Nanobody substitutions against a Marinimicrobia deaminase

Target, a deaminase (possibly a single domain) from a Marinimicrobia bacterium: MTEKRNRVSWSEYFMNIAREVATRSTCDRKSVGAVIVRGKTILSTGYNGSIKGVEHCDDVGHEMENDHCVRTIHAEANAIVQAAKHGIRIEESEIYVTASPCYNCFKMIANSGINKIYFGEFYRDENVIELAKLLDIGLTDLSK

Starting nanobody: EVQLVESGGGLVQAGGSLRLSCVASGIDIERVLMAWYRQPPGNERDWVATIFKDVTRYADSVKGRFTVSRDNAKNTLYLQMNSLEPEDTATYYCWDQPDKIWGQGTLVTVSS

Here is the predicted structure of the unmutated complex.
């Protein structure tokens, strides 16, 4: 706000909350947090982590791919699922994610009726950018 | 409040070039998906080009002839149009996609 320049913008406010949500991540490779907002109301949150059935990766010699952990659930997906568990309508909302969504999470965001995406760190995915333009889903980079 | 102001349109002969500008205020265009559209006389608006970060995309009809770019210090989006054809005649608009804001447009007329 121009007259209250000491106050963070709403978009920075919600991104900071998403960063705090990320501190609960159970994935030590990358901590990601997500916050779903309508107006100025937080509807849901989520952080990335291993699914409950993925125990003992190192103990049983499970193989991990170089750039994938196939056992993690993404922050965006968890935020959407949490809203579903609690019967919270997220149509016509915004999502703040500390890292830009992968193609799979983007598709879930689109089909949930979320129509704006704010992210704190850009990961290039041309398919996401093209689909966001096609579906008229807003993309805003809030990186520092 | 977001405002977009296009300029640089005019009359040009086929084969010529023009550079359109879109000066933005109220947003940082380096942070949002921006696009150029055009509306030929009596027709709907057609997508021309998109830019987000370092990713650019073009409609098939302009690929190789048009280049979208931006100057972040001036908060200005550009469309360099080369090898213009009469079919490129239209009012050109810049578009701030997440805010759904249009500029007022700049007319380009390509004569044969």
């Amino acid at each position: 706000m121009t007259e209250k320049r000491n106050r963070v913008s709403w978009s920075e406010y919600f991104m900071n909350i998403a960063r705090e949500v990320a501190t609960r991540s159970t994935c030590d490779r990358k901590s990601v947090g997500a916050v779903i907002v309508r107006g100025k109301t937080i509807l849901s949150t989520g952080y990335n982590g291993s699914i409950k059935g993925v125990e003992h990766c190192d103990d049983v010699g499970h193989e991990m791919e170089n750039d994938h952990c196939v056992r993690t659930i993404h922050a965006e997906a968890n935020a959407i699922v949490q809203a579903a568990k609690h019967g919270i309508r997220i149509e016509e909302s915004e999502i703040y994610v500390t890292a830009s969504p992968c193609y799979n999470c983007f598709k879930m965001i689109a089909n949930s009726g979320i129509n704006k995406i704010y992210f704190g760190e850009f990961y290039r995915d041309e398919n996401v950018i093209e689909l966001a333009k096609l579906l008229d889903i807003g993309l805003t980079d809030l990186s520092k | 409040e977001v405002q977009l102001v296009e300029s640089g349109g005019g009359l040009v002969q086929a084969g010529g070039s023009l550079r359109l500008s879109c000066v933005a205020s109220g947003i940082d265009i380096e942070r949002v998906l921006m696009a150029w559209y055009r509306q030929p006389p009596g027709n709907e608006r057609d997508w021309v080009a998109t830019i987000f970060k370092d990713v650019t995309r073009y409609a098939d009809s302009v690929k190789g002839r048009f280049t979208v770019s931006r100057d972040n210090a001036k908060n200005t989006l550009y469309l360099q149009m080369n090898s213009l054809e009469p079919e490129d005649t239209a009012t050109y608009y810049c578009w701030d996609q997440p805010d759904k804001i249009w500029g007022q447009g700049t007319l380009v007329t390509v004569s044969s």

The site comprised a target helix (Glu126 to Lys133), a strand (Gly138 to Asp141), adjoining loops, and a hydrophobic patch formed by Phe119, Phe122, Ile129 and Leu139. Nothing was measured: all structures and binding effects were computed.

Numbering is sequential along each chain, not by an antibody scheme. Every residue named here up to 100 is the binder's, and every one from 116 onward is the target's. Each round started from the baseline, the best design so far.

Round 1. Leu33Ser in CDR1 was paired with Gln97Leu in CDR3. Leu33 had rested on Leu139, and Gln97 had hydrogen-bonded to the backbone of Ala132, Ile137 and Leu139. In the model, the pair appeared to compromise binding. Ser33 bonded to the Leu139 backbone, while Leu97 lay against Asp136, Ile137 and Gly138. Leucine cannot replace glutamine's side-chain hydrogen bonds, a plausible cost, though lost bulk at 33 may also have mattered.

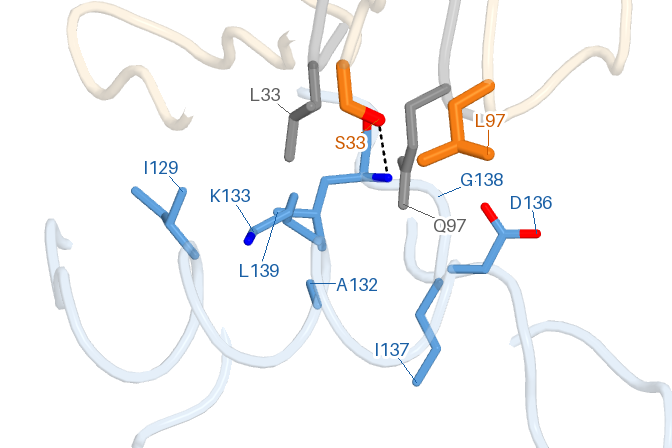
Gln97Leu and Leu33Ser near target Ala132, Ile137 and Leu139, with old side chains gray, new ones orange and target residues blue. The close-ups each come from a single predicted structure, whose polar contacts are dashed; a bond that most other predictions lack is treated as absent in the text.

Round 2. Phe52Tyr added a hydroxyl to a CDR2 ring that sat against Phe119, Phe122, Ile129 and Leu139. The variant was predicted to be a far weaker binder than the baseline. It could not be placed reliably, so its contacts were unknown. The hydrophobic patch may have offered the hydroxyl neither room nor a partner.

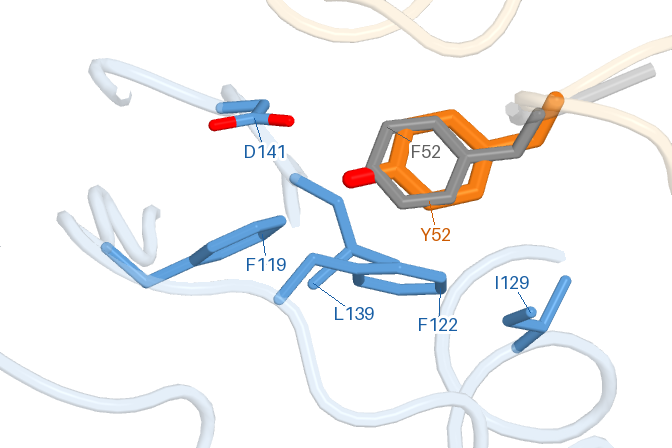
Phe52Tyr with target Phe119, Phe122, Ile129 and Leu139.

Round 3. Phe52Met put a flexible side chain on the same patch. The modelled complex was likely tighter, and this design became the baseline. Met52 touched Phe119, Ile129 and Leu139, and binder Arg31 gained packing against Asp141. Methionine probably adapted to the surface better than a rigid ring while remaining nonpolar.

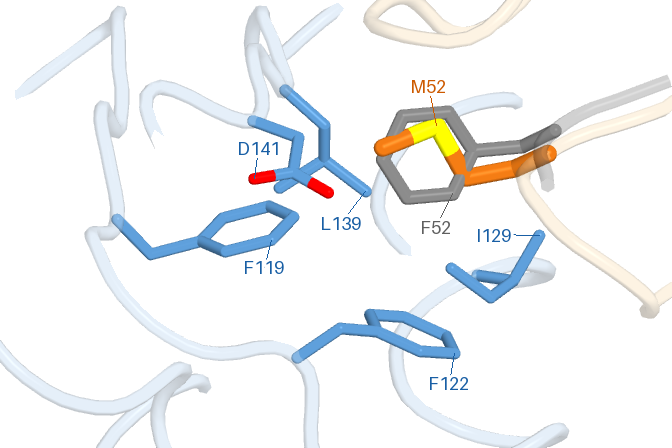
Phe52Met with target Phe119, Ile129 and Leu139.

Round 4. Arg57Leu in CDR2 and Lys100Gly in CDR3 replaced residues that formed salt bridges with Glu130 and Asp136, respectively. Our calculations indicated that the pair disfavored complex formation. Leu57 lay along Glu126, Ile129 and Glu130, whereas Gly100 made no lasting contact. Losing the hold on Asp136 was a possible cause, but the substitutions were not tested separately.

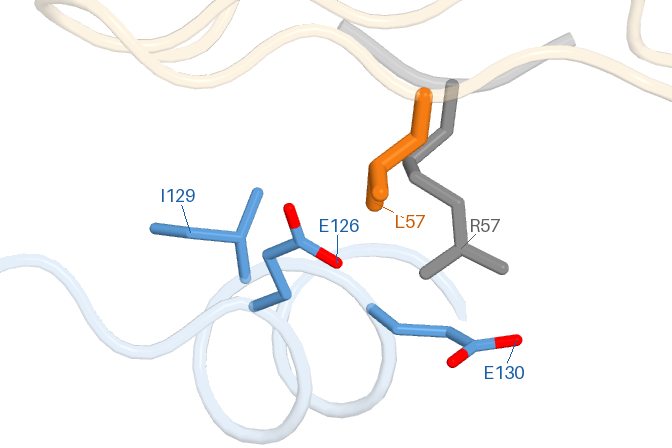
Arg57Leu with target Glu126, Ile129 and Glu130.

Round 5. Leu33Trp enlarged a residue that, in this baseline, leaned on Lys133. By prediction, it compromised binding severely. No dependable binding geometry emerged; the indole may have been too large for the space between the target's helix and strand.

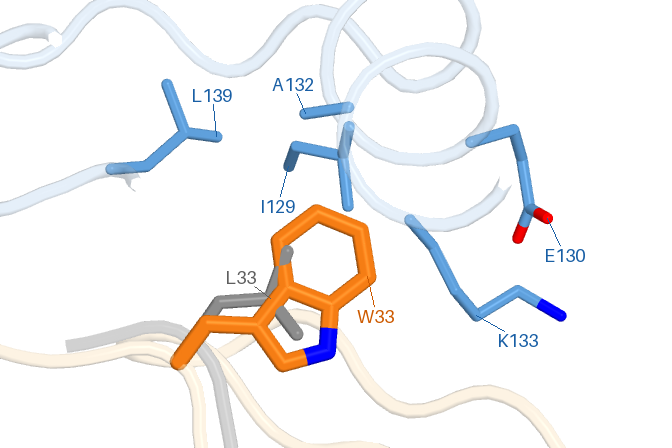
Leu33Trp with target Ala132, Lys133 and Leu139.

Round 6. Lys100His changed only the salt-bridge partner of Asp136. The variant was computed to be a weaker binder. His100 touched and hydrogen-bonded to Asp136, but the salt bridge was gone, as was binder Leu33's contact with Lys133. Since histidine is mostly neutral, this suggested that a positive charge mattered here.

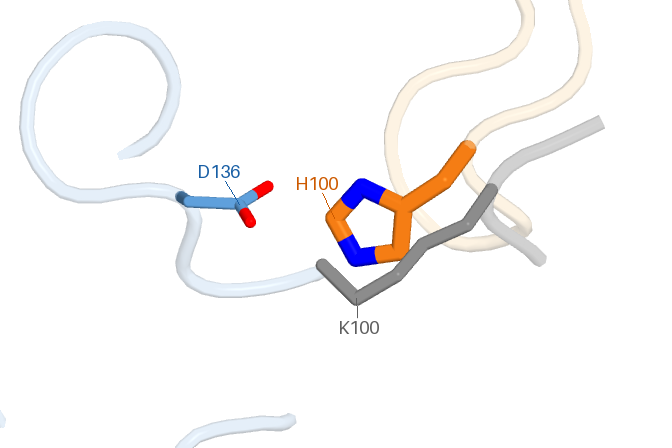
Lys100His with target Asp136.

Round 7. Val55Ala and Arg57Glu both altered CDR2. Val55 had contacted Arg124, Glu126 and Ile129, and Arg57 had paired with Glu130. The predicted complex was likely looser than the baseline's. Ala55 touched Phe122 and Arg124 but not the helix, Glu57 sat near the like-charged Glu126, and binder Asp54 lost its salt bridge to Arg124. Repulsion and reduced helix coverage could both have contributed.

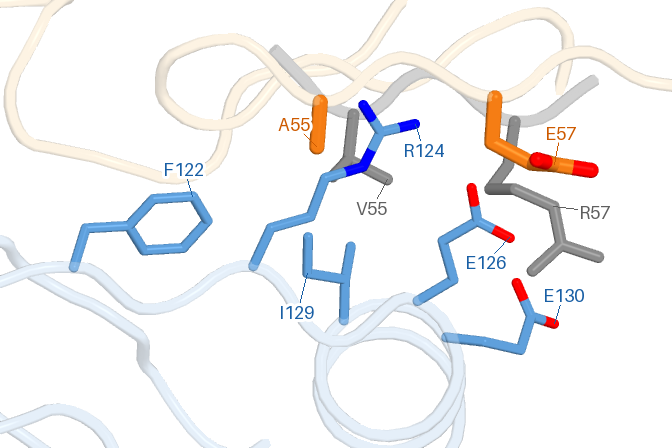
Val55Ala and Arg57Glu with target Arg124, Glu126, Ile129 and Glu130.

Round 8. Arg31Lys in CDR1 came with Lys53Ser in CDR2. Arg31 had hydrogen-bonded to the backbone of Asp141 and Ser143, while Lys53 had touched Phe122 and formed a salt bridge with Asp141. Calculations indicated that the pair strongly disfavored complex formation. Lys31 kept the main-chain pairing with Asp141 and reached Lys144, but lost arginine's other hydrogen bonds. Ser53 still met Phe122 and hydrogen-bonded to Asp141, without a complementary charge. Together they probably loosened the grip on this end of the strand.

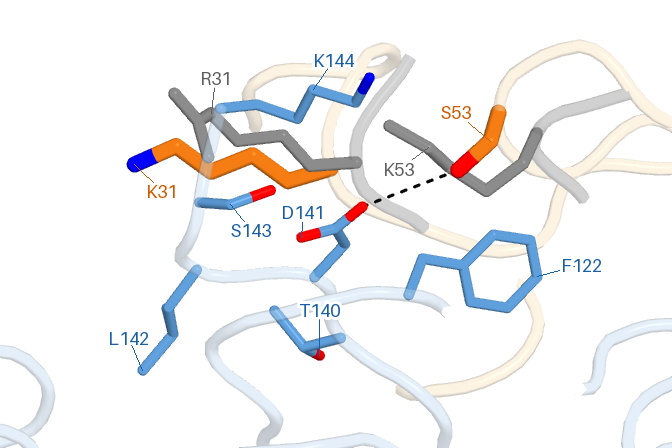
Arg31Lys and Lys53Ser with target Phe122, Asp141, Ser143 and Lys144.

Round 9. Val32Ile lengthened a CDR1 residue resting on Thr140, and Pro98Val replaced a CDR3 proline that only grazed Lys116 and Gly138 to Thr140. In the model, the pair appeared to boost binding, and both were carried forward. Ile32 stayed on Thr140, and Val98 settled against Gly138 and Leu139. Binder Gln97 and Lys100 gained contacts with Asp136, although some others lapsed, including Gln97's bond to Leu139. Removing proline may have let CDR3 seat more closely, but Ile32's share could not be separated.

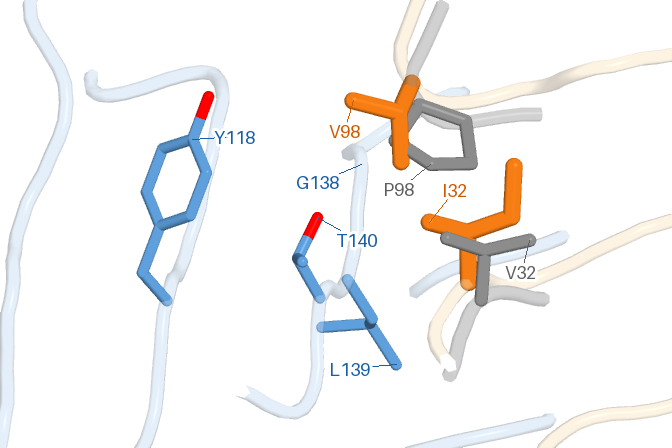
Pro98Val and Val32Ile with target Gly138, Leu139 and Thr140.

Round 10. Leu33Glu was combined with Val98Ile. Leu33 now met Leu139 through both packing and a main-chain hydrogen bond, and Val98 covered Gly138 and Leu139. The variant was predicted to be a much weaker binder. Ile98 kept valine's contacts, but Glu33 left Leu139 for Lys133, and binder Ile32 and Gln97 lost contacts too. A charge beside the hydrophobic patch seemed the likelier cause.

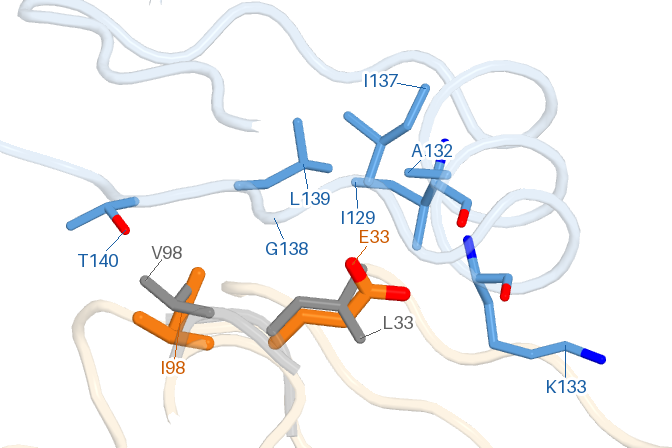
Leu33Glu and Val98Ile with target Lys133, Gly138 and Leu139.

Round 11. Thr50Leu and Asp54Ser changed CDR2, where Thr50 had brushed Ile129 and Lys133 and Asp54 had formed a salt bridge with Arg124. The computed complex was likely looser. Leu50 leaned on Lys133, Ser54 found no stable partner, and binder Lys53, Val55 and Val98 each lost some packing. The added bulk apparently did not make up for these losses.

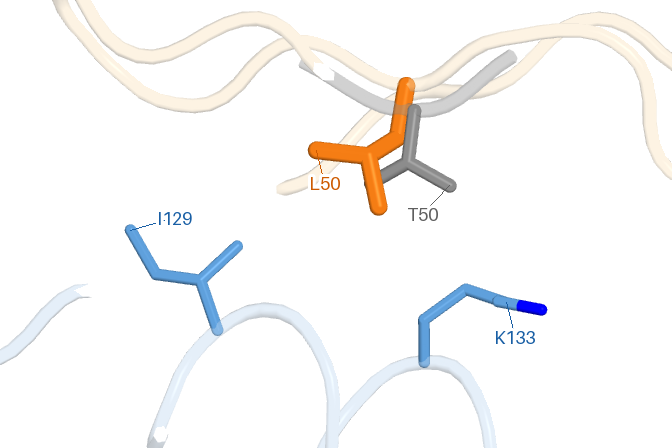
Thr50Leu with target Ile129 and Lys133.

Round 12. Arg31Val replaced the arginine bonded to the Asp141 and Ser143 backbone, and Trp95Ala removed a CDR3 ring in marginal contact with Asp136. Our calculations indicated that complex formation was heavily disfavored. Val31 retained only the main-chain bond to Asp141, and Ala95 had no persistent contact. The missing arginine bonds may have been responsible, or the tryptophan may have supported CDR3's shape.

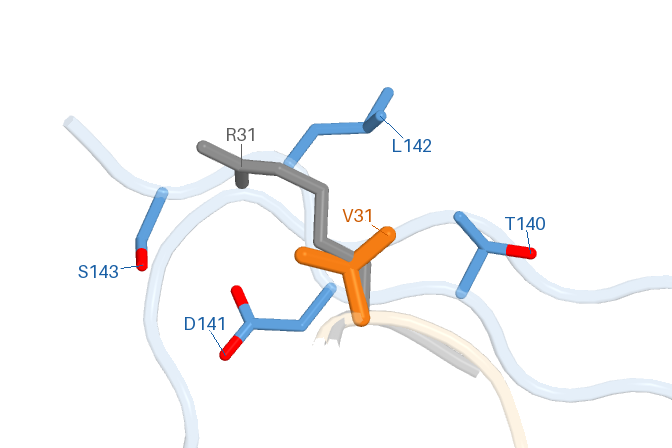
Arg31Val with target Asp141 and Ser143.

Round 13. Leu33Met exchanged the leucine on Leu139 for an unbranched nonpolar residue. It appeared roughly neutral for predicted binding, and Leu33 was retained. Met33 preserved the Leu139 interactions and also reached Ile129, Ala132 and Lys133. The wider contact brought no clear benefit, perhaps because ordering a flexible chain has a cost.

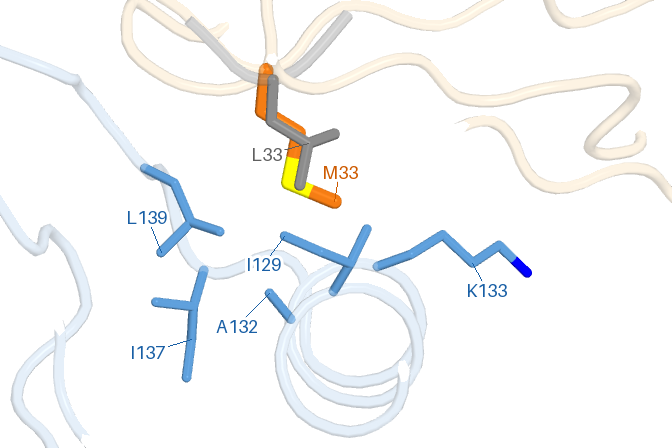
Leu33Met with target Ile129, Ala132, Lys133 and Leu139.

Round 14. Leu33Trp and Gln97Trp replaced the leucine on Leu139 and the glutamine bonded to the Ala132 and Ile137 backbone. The variant was expected to bind far more weakly than the baseline. Its placement was too uncertain to assign contacts. Crowding was plausible, since Trp33 alone had fared similarly in round 5, and Trp97's own effect remained unknown.

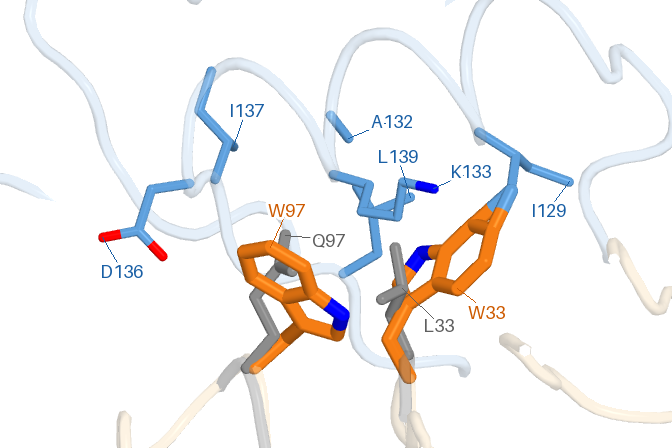
Gln97Trp and Leu33Trp with target Ala132, Ile137 and Leu139.

Round 15. Ile29Val shortened a CDR1 residue with no sustained target contact, and Arg57Val replaced the salt-bridge partner of Glu130. The modelled complex was likely tighter, and both substitutions entered the baseline. Val29 remained out of contact, while Val57 rested on Glu130. The salt bridge thus seemed dispensable, but the contacts did not explain the gain.

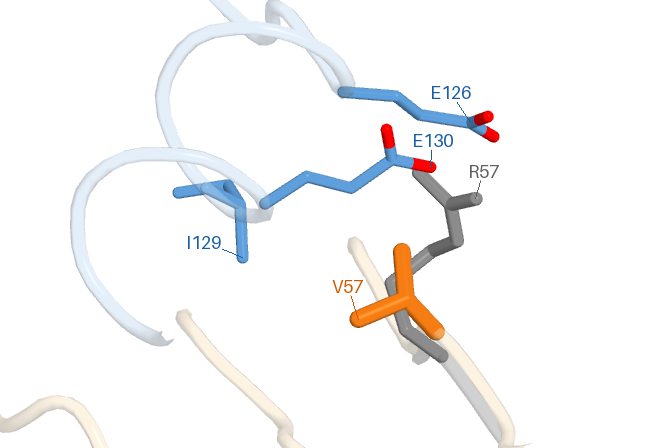
Arg57Val with target Glu126, Ile129 and Glu130.

Round 16. Arg31Asp reversed the charge beside Asp141 and Ser143, and Met52Leu replaced a methionine that by now spanned the hydrophobic patch, Thr140 and Asp141. Calculations indicated that the pair disfavored association. Asp31 kept the main-chain bond and formed a salt bridge with Lys144, but lacked arginine's other bonds. Leu52 covered the patch without reaching Thr140 or Asp141. Either loss could have outweighed the new charge pair.

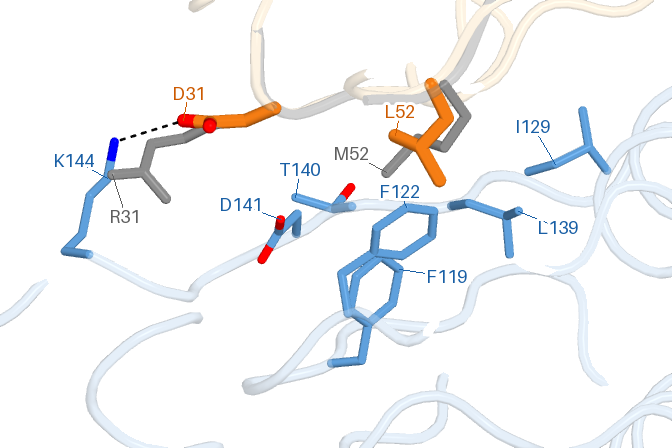
Met52Leu and Arg31Asp with target Phe119, Leu139, Asp141 and Lys144.

Round 17. Leu33Gln and Val98Asn put amides in place of residues lying against Leu139; Val98 had also touched Gly138 and bonded through its backbone to Lys116. In the model, the pair appeared to weaken binding. Gln33 still touched Leu139 and bonded to the Ile137 backbone, while Asn98 bonded to Thr140 and the Leu139 backbone. Binder Ile32, Thr50 and Gln97 lost packing. The new hydrogen bonds probably did not repay the cost of stripping water from the amides.

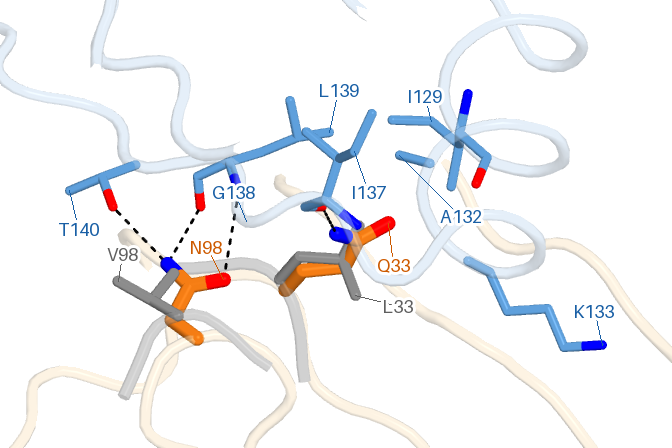
Val98Asn and Leu33Gln with target Ile137, Leu139 and Thr140.

The best design came from round 15 and carried Ile29Val, Val32Ile, Phe52Met, Arg57Val and Pro98Val. It was predicted to bind far better than the starting nanobody, with a confidently modelled interface.

Final nanobody: EVQLVESGGGLVQAGGSLRLSCVASGIDVERILMAWYRQPPGNERDWVATIMKDVTVYADSVKGRFTVSRDNAKNTLYLQMNSLEPEDTATYYCWDQVDKIWGQGTLVTVSS

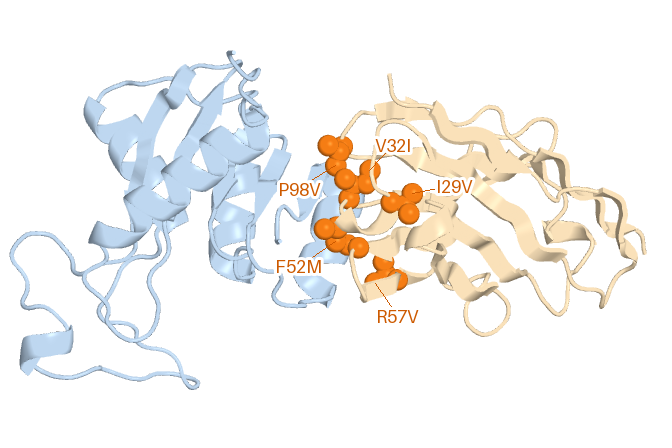
The final complex, with the target pale blue, the binder pale orange and side chains changed from the start as orange spheres.

Overall, the predictions favored a nonpolar center of moderate size. Methionine at binder position 52 suited the target's hydrophobic patch and was the only gain isolated by a single substitution. Leucine or methionine fitted at 33 against Leu139. The preferred design also had Ile32 and Val98 on the strand and Val55 and Val57 on the helix, though evidence for these came from paired substitutions.

Around that center, the predictions favored keeping Arg31 and Gln97 for hydrogen bonds to the target backbone, and Lys53, Asp54 and Lys100 opposite the charges of Asp141, Arg124 and Asp136. They argued against tyrosine at 52, tryptophan at 33 and histidine at 100. Less directly, they also argued against polar residues at 33 or 98 and an acidic residue at 57, facing the helix's glutamates.